Nanobody mutations at a helical site on urease subunit gamma

The site on urease subunit gamma from Proteus hauseri mixes nonpolar helical surface with charged side chains, many of them glutamates. A binder must cover the former without stripping water from polar groups that it cannot partner.

Target sequence: MELTPREKDKLLLFTAGLVAERRLAKGLKLNYPESVALISCAIMEGAREGKTVAQLMSEGRAVLTAEQVMEGIPEMIKDIQVECTFPDGTKLVSIHDPIV

Starting nanobody (VHH) sequence: QVQLVESGGGLVQAGGSLRLSCAASGSISRIYSMGWYRQAPGKQRELVAAIFFLGSTIYADSVKGRFTISRGNAKNTVYLQMNSLSVEDTAVYYCAAEVILLTSDGTKAYRYDYWGQGTQVTVSS

Folding the sequences together gives this model.
Amino acid sequence: MELTPREKDKLLLFTAGLVAERRLAKGLKLNYPESVALISCAIMEGAREGKTVAQLMSEGRAVLTAEQVMEGIPEMIKDIQVECTFPDGTKLVSIHDPIV
Amino acid sequence: QVQLVESGGGLVQAGGSLRLSCAASGSISRIYSMGWYRQAPGKQRELVAAIFFLGSTIYADSVKGRFTISRGNAKNTVYLQMNSLSVEDTAVYYCAAEVILLTSDGTKAYRYDYWGQGTQVTVSS
Repeated sequence: MELTPREKDKLLLFTAGLVAERRLAKGLKLNYPESVALISCAIMEGAREGKTVAQLMSEGRAVLTAEQVMEGIPEMIKDIQVECTFPDGTKLVSIHDPIV
Repeated sequence: QVQLVESGGGLVQAGGSLRLSCAASGSISRIYSMGWYRQAPGKQRELVAAIFFLGSTIYADSVKGRFTISRGNAKNTVYLQMNSLSVEDTAVYYCAAEVILLTSDGTKAYRYDYWGQGTQVTVSS
């Protein structure tokens, strides 16, 4: 079975999120790509579960704390934009300052 | 308000098995992790096992290979299958969850930790 480029990108992001979650569970602080991946996965899973864009924008700011990431990461990540499929179409969910 | 309700504890002979259940109730935006801790008399509370929202699991070294944590279909329930129990597993087992809650207007989200009241597991020889 051949995956579309979009399907490949989503699978790679999900895999990165799994790696990030495993590292966080072991007590490691996350780096930049790990932090983005885990937050993005939480948003994609929430959309799949039927949450609204508004709920996801709020939830996305609580997925990771500053203590869970390497120094400097909160300031490096200004916005995370996640493409999500909702019952009424594909929408971009934007999370401003996701790590406070 | 969130509540965690444990069940499944009790008395079992060494070598036996028990299955613990924990169900989370309340208005929860996301269960970030759920798991089990235990405390034996005179000892500090220790992590036994936890499962995270993407499915990662962790186990204390003392229970690896004997205990299995899993999540129910509703994803607000976790189970701990405890096999090959020994007297050293005797403790009060506490369910714990790390959750994200939204304010009533949905504009803010916060992280909280919740604990169950504990269930006694006693292993006799």

All structures, gains, losses and neutral effects described here are computed estimates, not measurements. Numbering is sequential along each chain and follows no antibody scheme. Target residues are labelled as such; all others belong to the nanobody, which initially engages the site with all three binding loops, CDR1 to CDR3. Each variant is built on, and compared with, the best design so far, called the template.

Variant 1. Histidine is put in place of Leu54 (CDR2) and asparagine in place of Gly106 (CDR3). Leu54 lies against target Gly17, Leu18, Glu21 and Cys41, and the Gly106 backbone hydrogen-bonds to target Ser58. Predicted affinity for this variant falls sharply, and the template is retained. No reliable binding pose emerges. Histidine may be too polar or bulky for the leucine's niche, although losing glycine's flexibility could also matter.

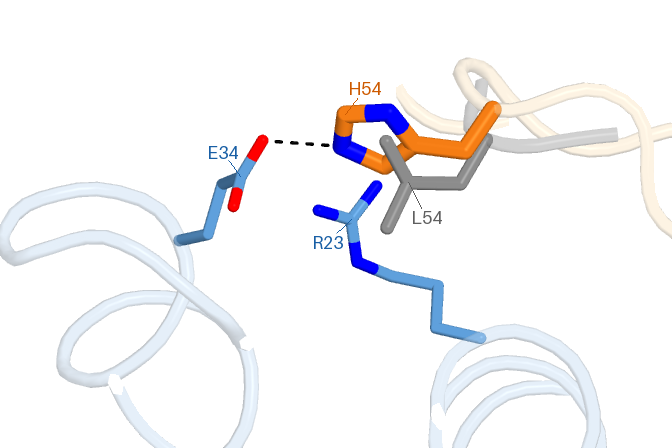
Histidine in place of Leu54, with the template overlaid on the variant's pose, showing the old side chain in gray, the new in orange and target Arg23 and Glu34 in blue. Throughout, dashed lines are the polar contacts of just the one model drawn; the text counts only contacts that most of the models share.

Variant 2. This variant has isoleucine in place of Leu54, in the same niche, and alanine in place of Lys108 (CDR3), which only grazes target Ser58. Modelled binding stays about level, and neither mutation is kept. Ile54 preserves the leucine's contacts and adds target Phe14 and Leu38, while Thr107 loses its hydrogen bond to target Ser58. The niche appears to accept another aliphatic residue of equal size.

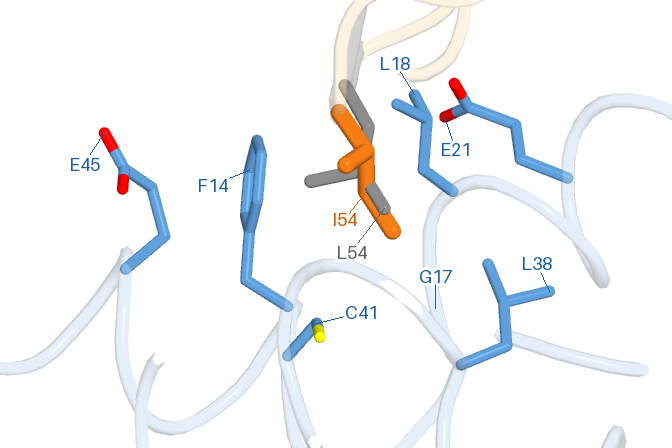
Isoleucine in place of Leu54, with target Phe14, Gly17, Leu18, Glu21, Leu38 and Cys41.

Variant 3. CDR3 receives arginine in place of Leu102, which rests on target Gln55, and aspartate in place of Thr103, which has no persistent contact. The pair is predicted to weaken the interaction and is dropped. Arg102 forms a salt bridge with target Glu59 and hydrogen bonds to target Ser58 and the target Gln55 backbone, but Tyr32, Leu54 and Gly106 each lose a contact. The new bonds may not repay those losses and the cost of desolvating a charge.

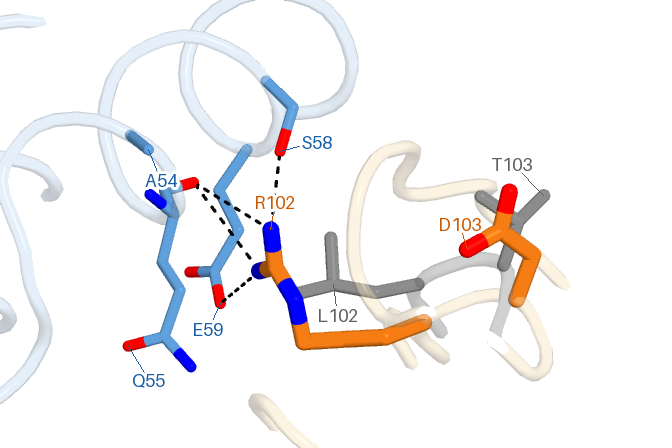
Arginine in place of Leu102 and aspartate in place of Thr103, with target Gln55, Ser58 and Glu59.

Variant 4. The mutations are leucine in place of Arg30 and tryptophan in place of Tyr32 (both CDR1), with serine in place of Thr107 (CDR3). Arg30 forms salt bridges with target Glu49 and Glu59 and bonds to the target Ala42 backbone, but lies near the like-charged target Lys51. Tyr32 touches target Leu24 and Val63, and the Thr107 backbone bonds to target Ser58. The result is a predicted affinity gain, and this variant becomes the template. Leu30 rests against target Glu59, Trp32 additionally reaches target Leu38, and Ser107 keeps the backbone bond. Broader nonpolar contact and relief of repulsion plausibly outweigh the lost salt bridges, though no single mutation can be credited.

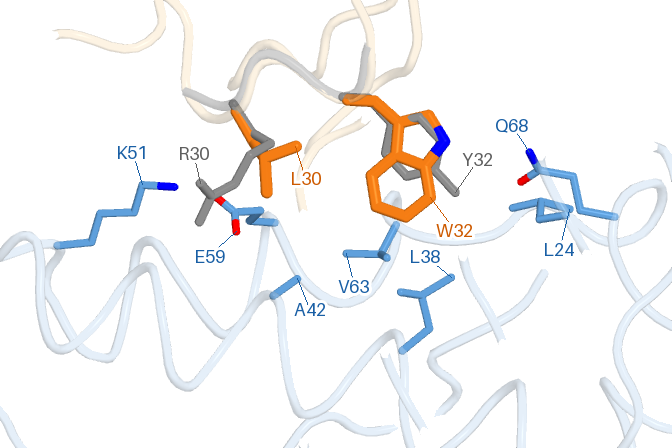
Tryptophan in place of Tyr32 and leucine in place of Arg30, with target Leu24, Leu38, Lys51, Glu59 and Val63.

Variant 5. Lysine is introduced in place of both Leu30, which contacts target Glu59, and Ile58 (CDR2), which contacts target Ala25. Predicted affinity goes down, so the template stands. Lys30 pairs with target Glu59 but restores a positive charge near target Lys51, and Lys58 trades nonpolar contact for a hydrogen bond to the target Ala25 backbone. Either the repulsion or the lost packing could be responsible.

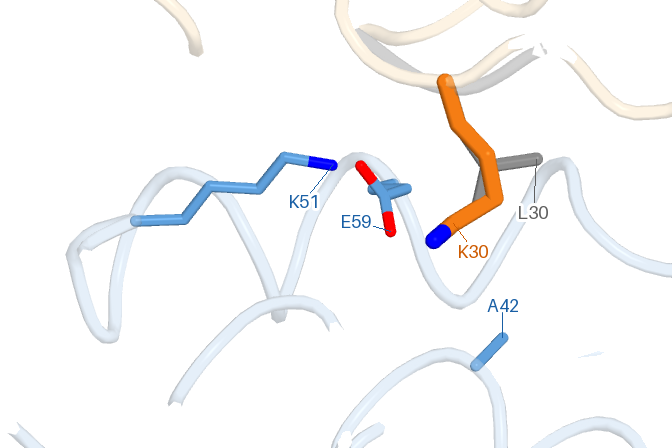
Lysine in place of Leu30, with target Ala42, Lys51 and Glu59.

Variant 6. CDR2 takes threonine in place of Ser56, which bonds to target Glu21 through both backbone and side chain, and isoleucine in place of Thr57, which lacks a stable contact. Computed binding rises slightly, and both mutations enter the template. Thr56 keeps the two bonds and also touches target Arg22, while Ile57 stays off the interface. Threonine's extra methyl group may add packing, but an indirect effect of Ile57 is also possible.

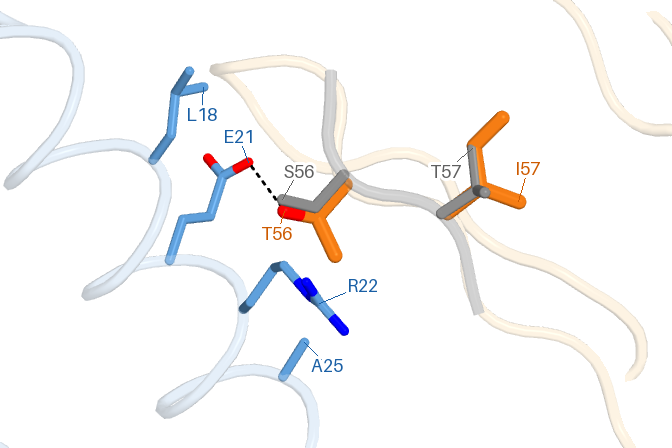
Threonine in place of Ser56 and isoleucine in place of Thr57, with target Glu21 and Arg22.

Variant 7. This variant combines tyrosine in place of Ser29 (CDR1), tryptophan in place of Thr56 and histidine in place of Ser107. Ser29 hydrogen-bonds to target Lys51 and Glu59, Thr56 to target Glu21, and Ser107 to target Ser58. The combination greatly weakens the modelled interaction and is discarded. The nanobody cannot be placed with confidence, perhaps because rings crowd positions where small residues approach the target closely.

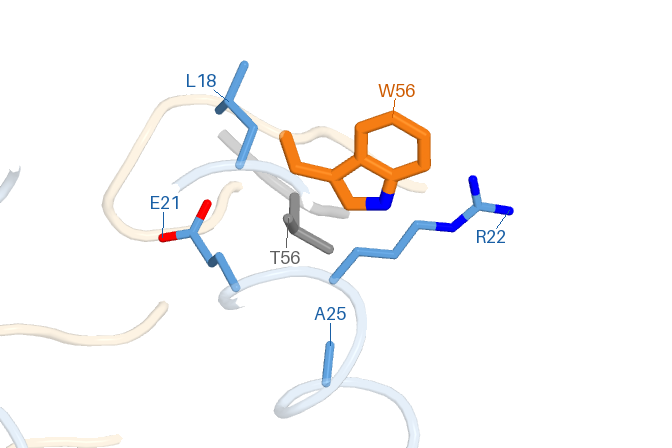
Tryptophan in place of Thr56, with target Leu18, Glu21, Arg22 and Ala25.

Variant 8. Isoleucine is put in place of Leu30, and tyrosine in place of both Trp32 and Phe52 (CDR2). Leu30 touches target Glu59, Trp32 target Leu38 and Val63, and Phe52 target Glu21 and Ala25. A predicted affinity loss follows, leaving the template unchanged. Ile30 and Tyr52 keep their predecessors' partners. Tyr32 touches target Leu24 and bonds to the target Val63 backbone, but neither it nor Leu54 reaches target Leu38, and Ile100 (CDR3) also loses packing. Reduced nonpolar coverage is a likely cause.

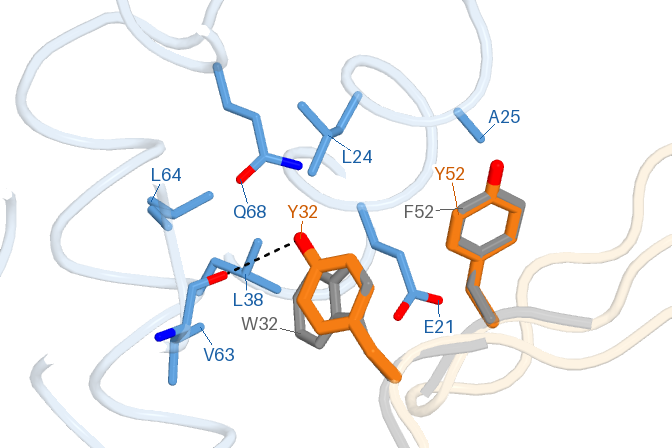
Tyrosine in place of Trp32 and Phe52, with target Glu21, Leu24, Ala25, Leu38 and Val63.

Variant 9. The mutations are tyrosine in place of Ser29, tryptophan in place of Phe52 and glutamine in place of Thr56. Ser29 bonds to target Lys51 and Glu59, while the other two meet target Glu21. Predicted affinity drops steeply, and none is adopted. The pose is too uncertain to assign contacts. As in variant 7, positions 29 and 56 lose their small hydroxyl side chains together, suggesting that at least one matters.

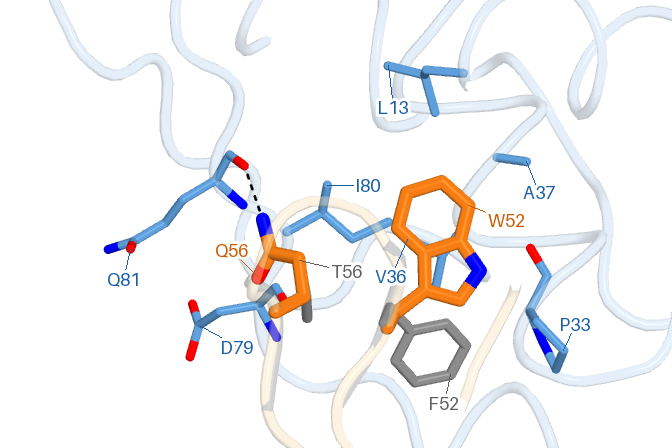
Tryptophan in place of Phe52 and glutamine in place of Thr56, with the template overlaid on the variant's pose, beside target Pro33, Val36 and Ile80.

Variant 10. Glutamate appears in place of both Leu30, which lies on target Glu59, and Phe52, which lies on target Glu21 and Ala25. Binding is computed to fall a long way, and the template is kept. No dependable complex is obtained. In the template's pose each new carboxylate would face a target glutamate, so repulsion is a reasonable inference.

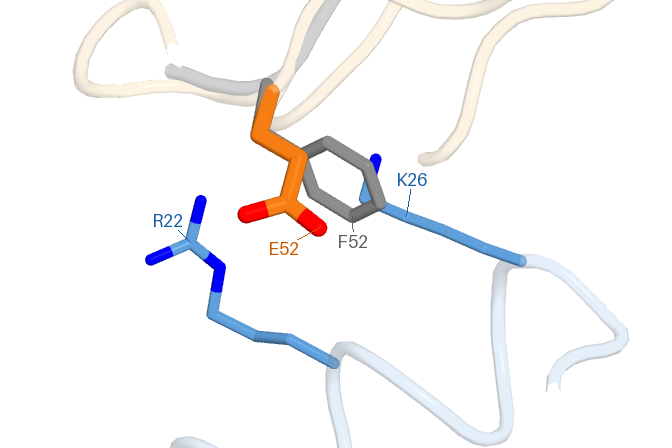
Glutamate in place of Phe52, with the template overlaid on the variant's pose, beside target Arg22 and Lys26.

Variant 11. CDR2 receives arginine in place of Phe53, which covers target Ala42 and Glu45, and phenylalanine in place of Leu54, which sits among target Gly17, Leu18, Glu21, Leu38 and Cys41. Together they are expected to weaken the interaction severely, and both are set aside. The binding geometry is unresolved. Phenylalanine may overfill the niche, or arginine may substitute poorly for the neighbouring ring.

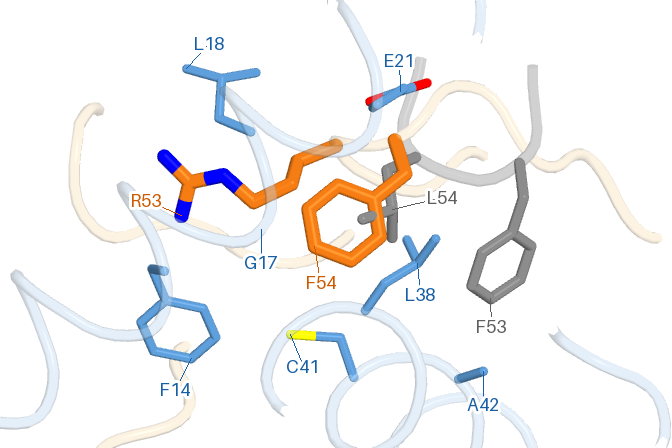
Phenylalanine in place of Leu54 and arginine in place of Phe53, with target Leu18, Glu21, Leu38, Cys41 and Ala42.

Variant 12. This variant carries tryptophan in place of Ser29, the partner of target Lys51 and Glu59, and asparagine in place of both Leu54 and Thr56, which adjoin target Glu21. The predicted affinity loss is large, and the template remains. Without a trustworthy pose the causes cannot be separated, but an amide in the largely nonpolar niche at position 54 is one candidate.

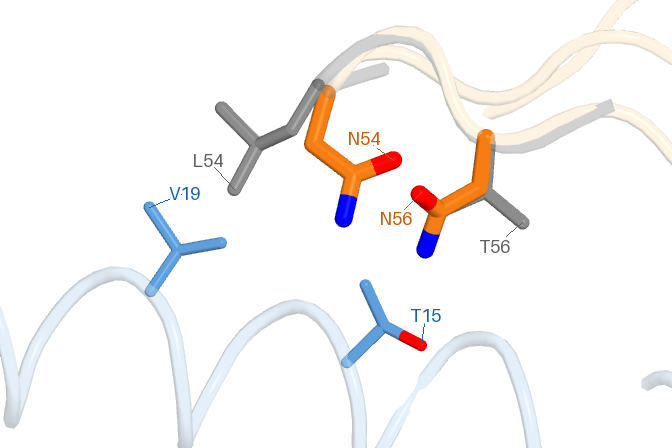
Asparagine in place of Leu54 and Thr56, with the template overlaid on the variant's pose, beside target Thr15 and Val19.

Variant 13. Asparagine is put in place of Trp32, which covers target Leu38 and Val63, and tyrosine in place of Leu54, whose niche also includes target Leu38. Predicted affinity is far lower, and the mutations are not retained. No well-defined arrangement results. Shrinking one nonpolar contact residue while enlarging the other probably spoils the fit.

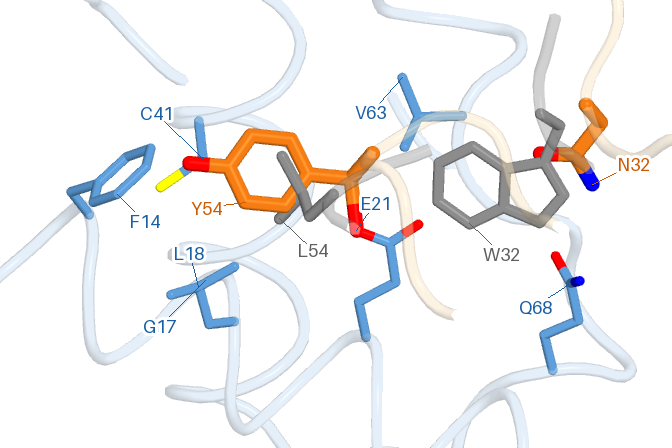
Tyrosine in place of Leu54 and asparagine in place of Trp32, with target Gly17, Leu18, Glu21, Cys41 and Val63.

Variant 14. The mutations are tyrosine in place of Phe52, which contacts target Glu21 and Ala25, and valine in place of Ile58, which now only brushes target Ala25. Modelled binding hardly moves, so the template is not replaced. Contacts are likewise unchanged. Position 52 seems to have room for a hydroxyl, which points to positions 30 and 32 for the loss in variant 8.

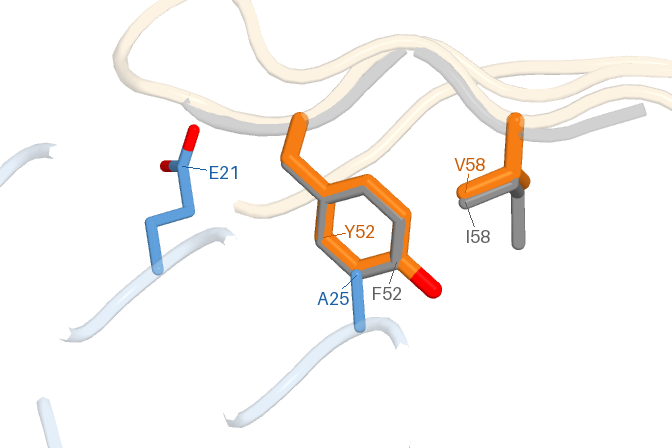
Tyrosine in place of Phe52 and valine in place of Ile58, with target Glu21 and Ala25.

Variant 15. This variant has arginine in place of Phe52, over target Glu21 and Ala25, and threonine in place of Ser107, whose backbone bonds to target Ser58. The pair leaves the predicted interaction essentially as it is and is not carried forward. Arg52 lies against target Glu21 without a salt bridge and gives up target Ala25, which Ile58 picks up. Thr107 keeps the backbone bond. An aromatic ring thus appears dispensable at position 52.

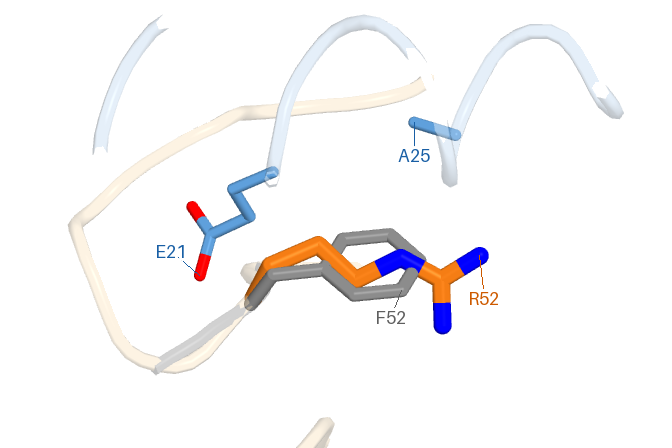
Arginine in place of Phe52, with target Glu21 and Ala25.

Variant 16. Lysine is put in place of Ser33 (CDR1) and aspartate in place of Glu98 (CDR3); neither original residue contacts the target consistently. The outcome is a predicted affinity gain, and this variant becomes the template. The new residues also lack stable target contacts, so direct interactions do not explain the result. An effect on loop shape or overall charge is conceivable.

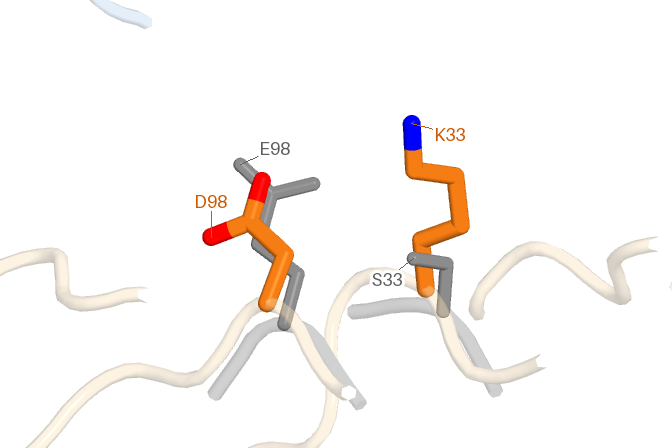
Lysine in place of Ser33 and aspartate in place of Glu98, with no target residue near enough to draw.

The best design overall is variant 16, which carries Leu30, Trp32, Lys33, Thr56, Ile57, Asp98 and Ser107. Its interface is confidently modelled, and its predicted binding is far better than that of the starting nanobody.

Final sequence: QVQLVESGGGLVQAGGSLRLSCAASGSISLIWKMGWYRQAPGKQRELVAAIFFLGTIIYADSVKGRFTISRGNAKNTVYLQMNSLSVEDTAVYYCAADVILLTSDGSKAYRYDYWGQGTQVTVSS

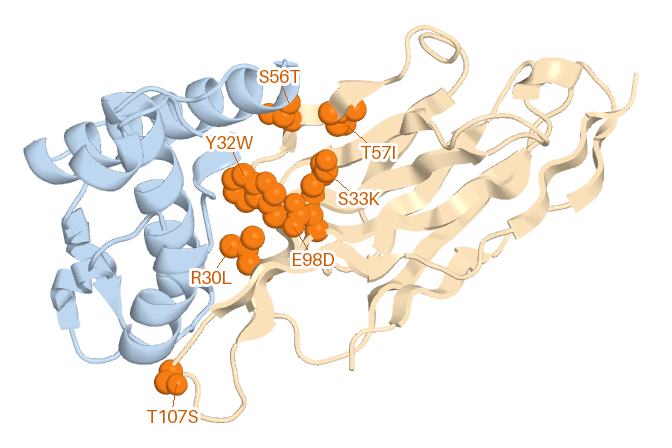
The whole final complex, with the target in pale blue, the nanobody in pale orange and side chains that differ from the start as orange spheres.

For this target, the predictions favor an aliphatic residue, leucine or isoleucine, at nanobody position 54, among target Gly17, Leu18, Leu38 and Cys41. Around it, the backbone of residues 53 to 56 hydrogen-bonds to target Glu21, assisted by threonine or serine at 56, while Phe53 covers target Ala42 and Glu45. In CDR1, the favored combination is serine at 29 bonding to target Lys51 and Glu59, leucine at 30, and tryptophan at 32 spanning target Leu24, Leu38, Val63 and Leu64. CDR3 supplies nonpolar contact through Ile100 and Leu102, backbone bonds from residues 106 and 107 to target Ser58, and bonds from Arg111 to target Ala62, Val63 and Gln68. Lys33 and Asp98 are favored as a pair, and position 52 tolerates phenylalanine, tyrosine or arginine.

The predictions disfavor rings or polar residues at 54, large aromatics at 29, loss of the small hydroxyl side chain at 56, and acidic residues facing target Glu21 and Glu59. These cautions all rest on combined mutations, so individual blame is uncertain. At positions 30 and 102, they favor designs with leucine packed against the target over those offering target Glu59 a salt bridge.